A tyrosine on one of the target's helices, beside the edge of a β-sheet, is the landmark of this site. The target is a DUF3090 family protein from an Acidimicrobiaceae bacterium, possibly just one domain of it. All structures and outcomes here are computed, not measured, and real binding may differ.

Target: MGESYEFPSVAWVTVGAVGEPGNRVFLLQANHLGETVTIKVEKLQVSSLVEYLKGLLERLPRPGHLPEDRDLEPPFEPKWAAGRIGIAVDPATEIIEIELEELSEDEEDRGRVLIGVDKEQAAYLTIEGTRLVQSGRPPCPLCGYPLDSRGHVCPKTNGNSAPII

Starting 77-residue minibinder: QDPSFFENDKFYISLFEDKDGRLFEIMLIDRNGNTYTYYFLIKKDNGSKYVDFYSDDDNDFFERFKKLFEEYFKDEQ

Predicted starting complex, target first:
């Protein structure tokens, strides 16, 4: 039985990962009035969410100040895994509504999470989601660009090895 | 920018999975109620396979998702 939450205007929303490289679990977290919900998401779901939000944000007035950076908060155990993610804009408020529905064959008992974000929070999600999707490899401490087994050409060091910060 | 566009523009990504593979469905519903769907099938034994329905009616958006999914499966190989 999946739990359901309606967070019509979240205090914050973020995405992140827990676990070892190669075995990471991706999570979306949202907080509304002090209550935090944690949902398991797939890398491709995050990538797709980010891609759509980027296109949506191009059609809105420029965002103002972005939220402060926010890491995932414990506990990290998700309520359930997302099967469907939906996005729409409320035309009256311009709030971006993100709906997550539980991945379950039991259609009648699927959990649902509805989260309302403003365009600054949506922009934050695109930044954090992009970083998350690209960070399957360790990030360079100077530029944040993913390192692969062959190294990387660091824009901050003109192609030299990046120092540890 | 266009209020009627926002009211009618909905996006979904749906995951369906069974013992044989995973199917991702991307659906866009535009402001006129037209539905555009892209399917991306991941088979267990044979790598990636695409099943693709889309309309190119004013929507380069699906090409971006196609590239995104193709890059994802190159990284998974």
């Amino acid at each position: 039985m999946g739990e359901s939450y309606e967070f019509p205007s979240v205090a914050w929303v973020t995405v992140g990962a827990v676990g070892e490289p190669g075995n990471r679990v991706f999570l979306l977290q949202a907080n509304h009035l002090g209550e935090t919900v944690t949902i398991k998401v797939e890398k491709l779901q995050v990538s797709s969410l980010v891609e759509y939000l980027k296109g949506l944000l191009e059609r809105l007035p420029r965002p103002g100040h972005l939220p402060e950076d926010r890491d995932l908060e414990p506990p990290f155990e998700p309520k359930w895994a997302a099967g469907r993610i939906g996005i729409a804009v409320d035309p009256a408020t311009e709030i971006i509504e993100i709906e997550l529905e539980e991945l379950s064959e039991d259609e009648e008992d699927r959990g649902r999470v509805l989260i309302g974000v403003d365009k600054e929070q949506a922009a934050y999600l695109t930044i954090e989601g992009t970083r998350l999707v690209q960070s399957g490899r360790p990030p360079c401490p100077l530029c944040g660009y993913p390192l692969d087994s062959r190294g990387h050409v660091c824009p901050k060091t003109n192609g030299n090895s990046a120092p540890i910060i | 920018q266009d209020p009627s566009f926002f009211e009618n523009d909905k996006f979904y990504i749906s995951l369906f999975e069974d013992k044989d593979g995973r199917l991702f469905e991307i659906m866009l519903i535009d402001r006129n109620g037209n539905t555009y769907t892209y399917y991306f099938l991941i088979k267990k034994d044979n790598g990636s396979k695409y099943v693709d329905f889309y309309s190119d009616d004013d929507n380069d958006f699906f090409e971006r998702f196609k590239k995104l999914f193709e890059e994802y499966f190159k990284d998974e190989q």

The binder's first strand pairs with target Gly83, Ile85 and Ile87, while its helix lies against target Leu44 through Tyr52. Each design mutates the running best, initially this starting binder.

## Design 1: Positions 7, 24 and 64

Problem: Binder Glu7 has no lasting contact, Phe24 rests on target Leu44, and Arg64 forms a salt bridge with target Glu51. How does E7I+F24L+R64H affect the predicted favourability of binding?

Solution: It goes down. Ile7 and Leu24 only graze the target, and His64 hydrogen-bonds to target Glu51. Losing aromatic bulk or the charge pair may matter, but neither is tested alone.

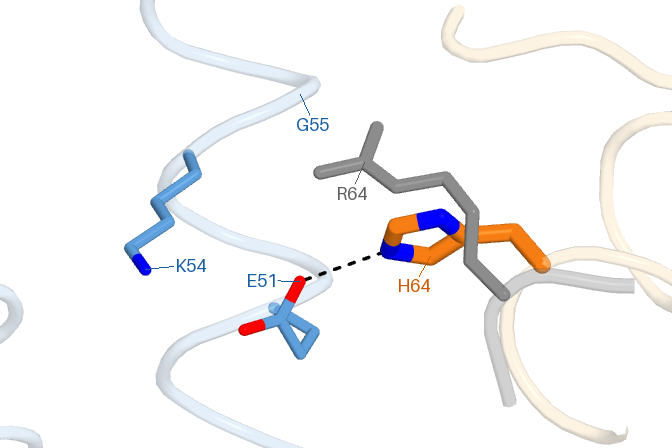
R64H near target Glu51, Lys54 and Gly55, with the old side chain gray, the new one orange and target residues blue. The close-ups each come from a single predicted structure, whose polar contacts are dashed; the text counts only contacts that most of the models share.

## Design 2: Position 13

Problem: Binder Ile13 meets target Ile85 through both packing and backbone pairing. Is the I13L variant expected to bind worse?

Solution: No, about equally, so the start stays. Leu13 leans toward target Gln45 but keeps the backbone hydrogen bond, which probably makes the two isomers interchangeable.

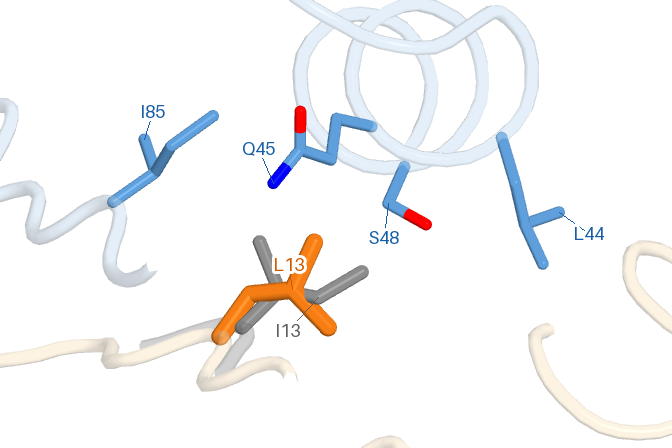
I13L among target Leu44, Gln45, Ser48 and Ile85.

## Design 3: Position 61

Problem: Phe61, on the binder's helix, lies against target Tyr52. Would F61Y tighten or loosen the modelled grip?

Solution: Tighten it, and F61Y enters the running best. Tyr61 keeps that ring contact, while binder Leu15 leaves target Leu103 and binder Phe65 leaves target Tyr52. The contacts do not explain the gain.

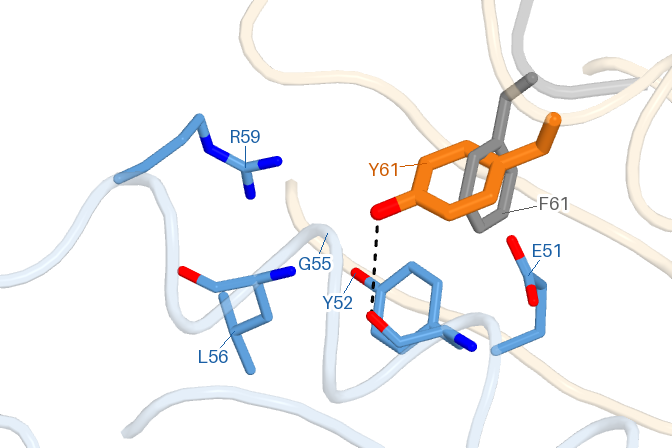
F61Y beside target Glu51, Tyr52, Gly55, Leu56 and Arg59.

## Design 4: Positions 9, 10 and 15

Problem: Binder Asp9 makes a salt bridge with target Arg59 and a backbone hydrogen bond with target Tyr52. Binder Lys10 touches target Ala88, and Leu15 pairs with target Gly83. What does D9N+K10E+L15F do to predicted binding?

Solution: It weakens sharply. Phe15 keeps the pairing and reaches target Glu42 and Leu103, but Asn9 and Glu10 make only faint contact. The lost salt bridge is one plausible cause.

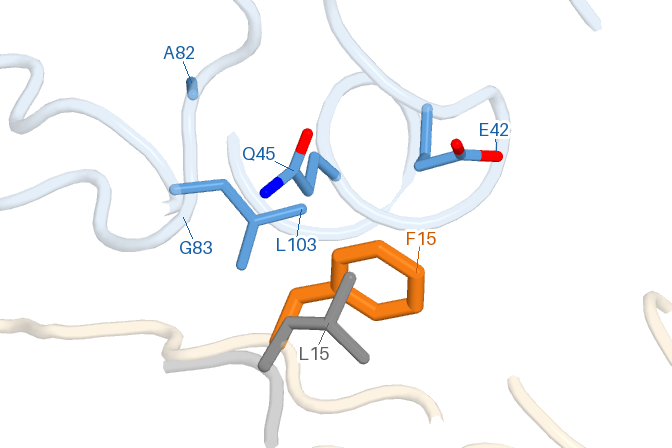
L15F near target Glu42, Gln45, Ala82, Gly83 and Leu103.

## Design 5: Position 31

Problem: Binder Arg31 sits near another positive charge, target Arg59. Is R31F predicted to bind worse?

Solution: No, about equally, and it is not kept. Phe31 removes the like charge but hardly reaches target Arg59. Any repulsion was presumably mild, perhaps screened by water.

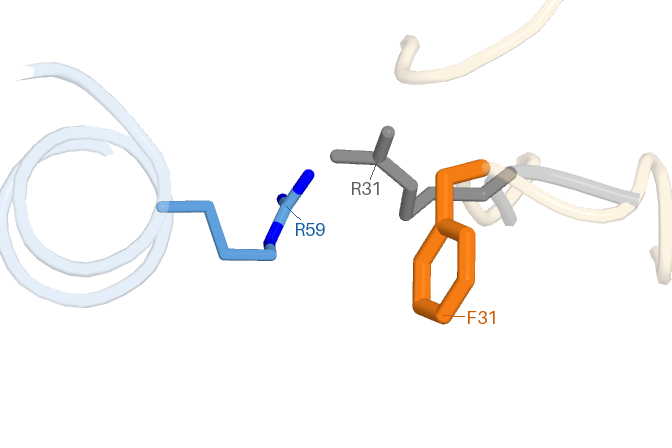
R31F beside target Arg59.

## Design 6: Position 6

Problem: Binder Phe6, in a loop, brushes target Val89 and Asp90. Would F6S tighten or loosen the computed grip?

Solution: Neither, likely, so Phe6 stays. Ser6 skims target Val89 and Pro91, while binder Ser4 hydrogen-bonds to target Arg59 and binder Phe5 finds target Leu60 and Val89. The loop seems able to compensate.

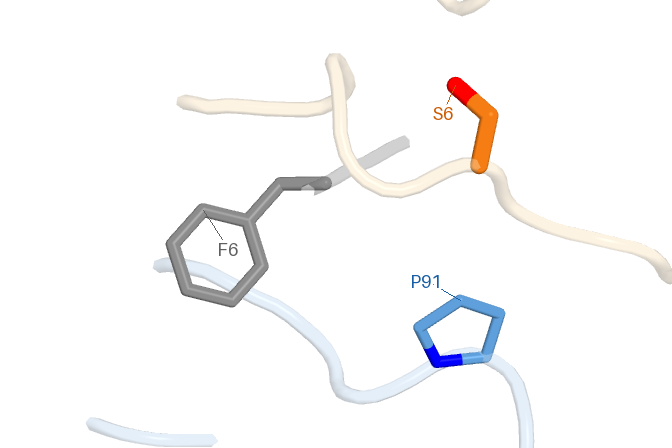
F6S near target Pro91, with the old binder superimposed on the new pose.

## Design 7: Position 17

Problem: Glu17, on the binder's first strand, only just reaches target Leu103. How does E17A affect the predicted favourability of binding?

Solution: It goes down. Ala17 has no persistent contact, but so small a loss hardly explains the result. Alanine's weak preference for strands could contribute.

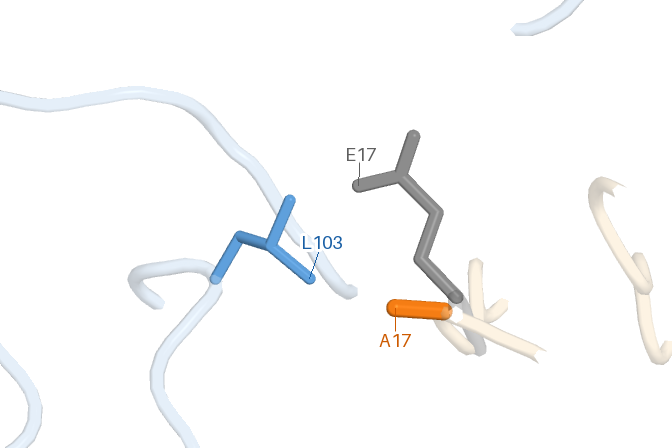
E17A beside target Leu103.

## Design 8: Position 9

Problem: Binder Asp9 holds target Arg59 by charge and target Tyr52 by a backbone hydrogen bond. Is D9L expected to bind worse?

Solution: Yes, worse. Leu9 loses both bonds and merely grazes target Tyr52 and Ile87 through Val89, as Asn9 did. Both replacements are neutral, suggesting that a negative charge suits this position.

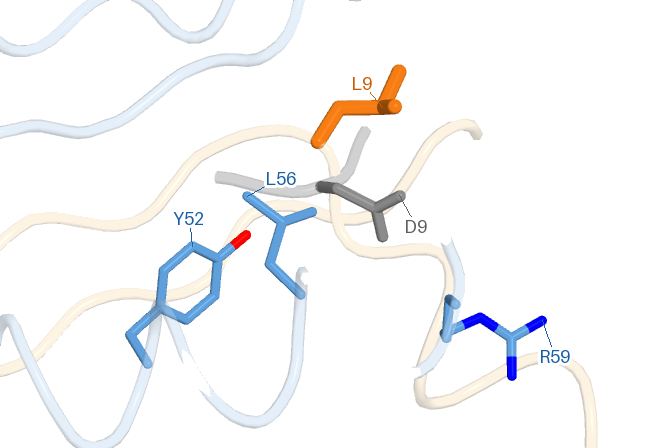
D9L near target Tyr52, Leu56 and Arg59.

## Design 9: Positions 8, 76 and 77

Problem: Binder loop residues Asn8, Glu76 and Gln77 make no sustained contact with the target. Would N8I+E76D+Q77N tighten or loosen the modelled grip?

Solution: Tighten it greatly, and all three join F61Y in the running best. The pose shifts. Ile8 lies against target Tyr52 and shares a backbone hydrogen bond with it. Asp76 touches target Gly22 and makes a backbone hydrogen bond with target Lys43. Asn77 nestles against target Arg24 and Phe26, hydrogen-bonding to the arginine's backbone. Anchoring both ends of the binder probably helps, though no single mutation can be credited.

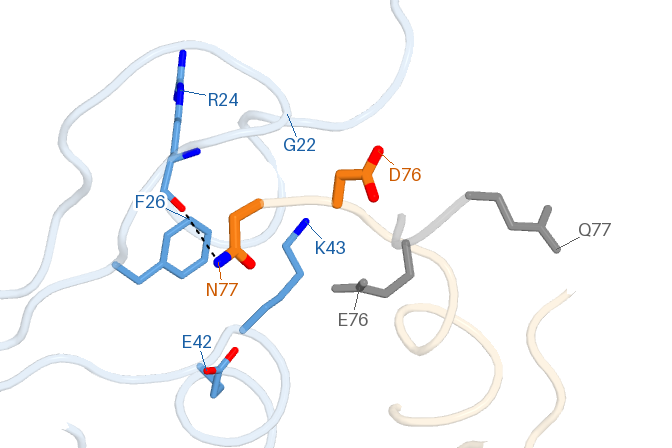
E76D+Q77N near target Gly22, Arg24, Phe26, Glu42 and Lys43, with the old binder superimposed on the new pose.

## Design 10: Position 65

Problem: Phe65, on the binder's helix, covers target Ser48 and Glu51. How does F65Y affect the predicted favourability of binding?

Solution: It is essentially unaffected, so Phe65 stays. Tyr65 covers the same residues, and its hydroxyl gains no hydrogen bond to the target. The ring appears to do the work.

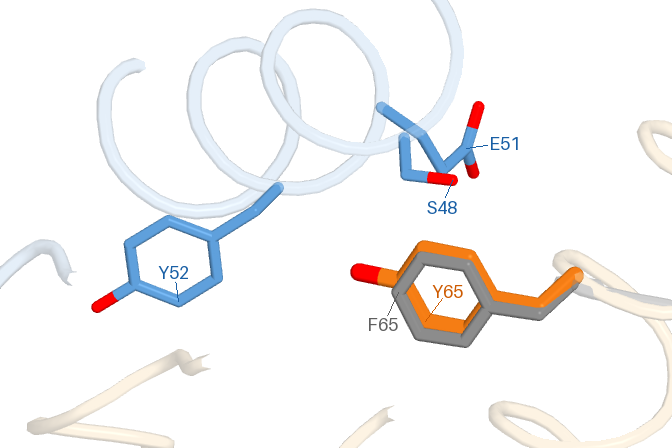
F65Y against target Ser48, Glu51 and Tyr52.

## Design 11: Positions 5, 14 and 75

Problem: Binder Phe5 rests on target Glu51, Tyr52 and Gly55, and Ser14 brushes target Gly83 and Arg84. Binder Asp75 forms salt bridges with target Lys43 and Arg137. Is F5M+S14D+D75N predicted to bind worse?

Solution: Yes, worse. Asp14 gains a salt bridge with target Arg84, but Met5 and Asn75 disengage, and binder Glu71 loses its bonds to target Arg137. These losses apparently outweigh the new charge pair.

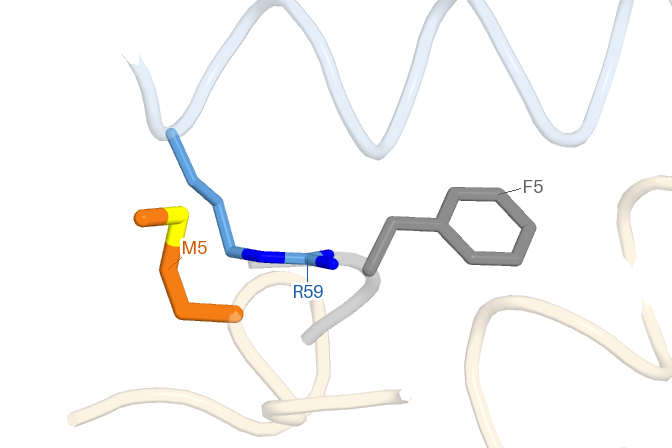
F5M near target Arg59, with the old binder superimposed on the new pose.

## Design 12: Positions 6, 11 and 69

Problem: Binder Phe6 now lies along target Glu58 and Arg59. Binder Phe11 fits among target Ser48, Leu49, Tyr52 and Ile87, and Phe69 touches target Leu44. Would F6S+F11M+F69W tighten or loosen the computed grip?

Solution: Loosen it greatly. Trp69 adds a hydrogen bond to target Ser48, but Ser6 makes little contact. Met11 keeps its backbone pairing, yet its side chain meets only target Tyr52. An underfilled pocket is a reasonable suspect, though unproven, and F6S was tolerated only in the earlier pose.

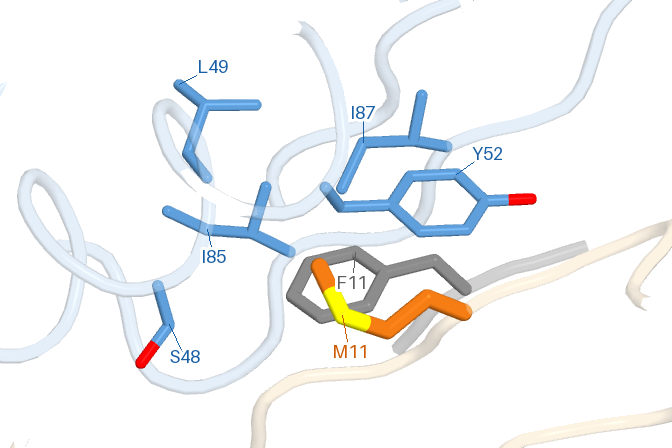
F11M among target Ser48, Leu49, Tyr52, Ile85 and Ile87.

## Design 13: Positions 8, 71 and 77

Problem: Binder Ile8 leans on target Tyr52, and Asn77 holds target Arg24 and Phe26. Binder Glu71 forms a salt bridge with target Arg137 and hydrogen-bonds to target Ser149, close to target Asp148. What does I8F+E71H+N77Q do to predicted binding?

Solution: It weakens sharply. Phe8 keeps the backbone hydrogen bond to target Tyr52 without the packing, while His71 and Gln77 lose their hold. Both ends of the binder give up contacts, so the cost may be shared.

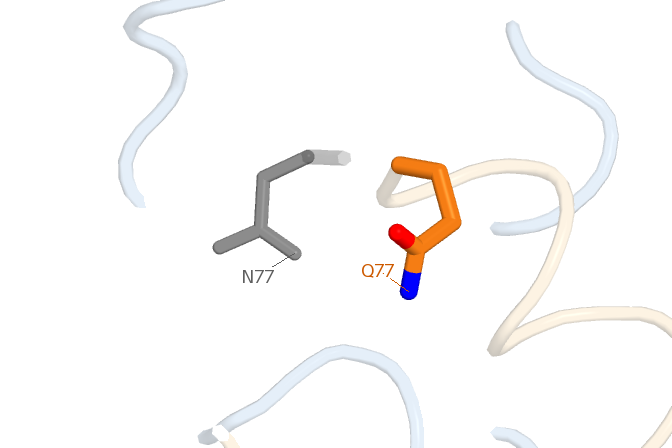
N77Q, with the old binder superimposed on the new pose and no target residue near enough to draw.

## Design 14: Position 75

Problem: Binder Asp75 bridges the positive charges of target Lys43 and Arg137. Is D75N alone expected to bind worse?

Solution: Yes, worse. Asn75 only skims target Arg137, and binder Glu71 again loses its bonds to that arginine. Asparagine has nearly the same shape as aspartate, so the missing charge is the likely cause, and it could account for design 11's decline.

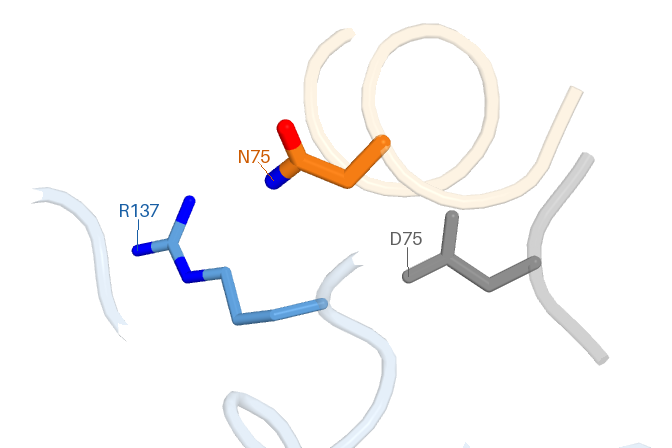
D75N beside target Arg137.

## Design 15: Position 14

Problem: Binder Ser14 lightly contacts target Gly83 and Arg84. Would S14D alone tighten or loosen the modelled grip?

Solution: Neither, likely, and it is not kept. Asp14 forms a salt bridge with target Arg84, while binder Asp76 slips off target Gly22. The new pair may do little more than repay the cost of displacing water.

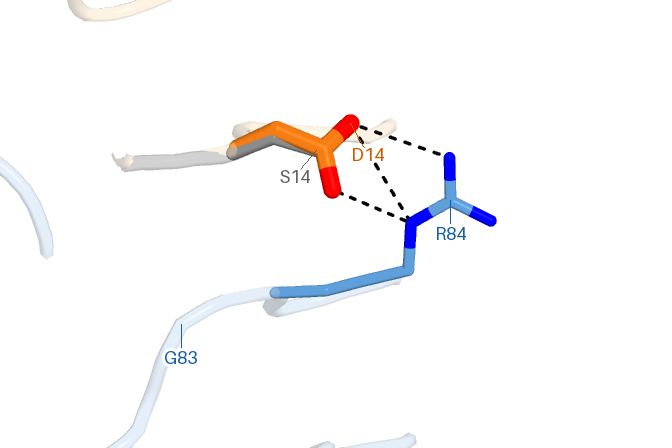
S14D beside target Gly83 and Arg84.

## What this target wants

The overall best is design 9, carrying N8I+F61Y+E76D+Q77N. Its interface is modelled with confidence, and it is predicted to bind far better than the start.

Final binder: QDPSFFEIDKFYISLFEDKDGRLFEIMLIDRNGNTYTYYFLIKKDNGSKYVDFYSDDDNDYFERFKKLFEEYFKDDN

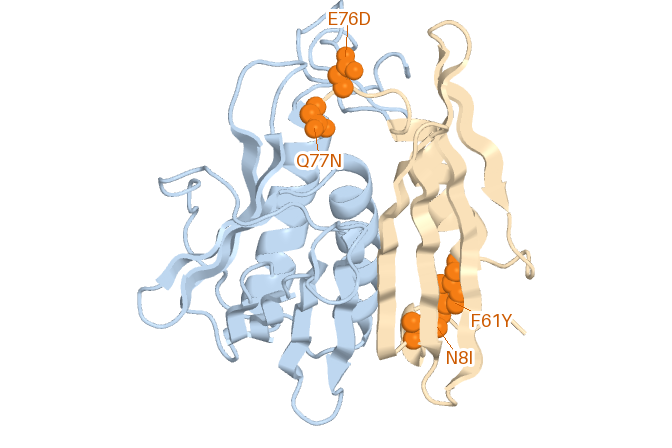
The final complex, target pale blue and binder pale orange, with side chains that differ from the start as orange spheres.

The predictions favour a binder strand paired through positions 11, 13 and 15 with target Ile87, Ile85 and Gly83, with isoleucine or leucine at 13. The best design covers the target's Leu44 to Tyr52 helix with aromatic rings at binder positions 5, 11, 24, 65 and 69, plus isoleucine at 8. Tyrosine is preferred at 61, for unclear reasons.

They also favour acids facing the target's positive charges: binder Asp9 for target Arg59, and binder Asp75, supported by Glu71, for target Lys43 and Arg137. Short polar residues at binder positions 76 and 77 seem to suit the patch around target Arg24, though they arrived together with Ile8.

Avoid neutralising binder Asp9 or Asp75, or trimming Glu17 to alanine. Be wary of replacing the rings at binder positions 5, 11 and 24, although those mutations were tried only in combination. An extra salt bridge to target Arg84 brings no predicted gain.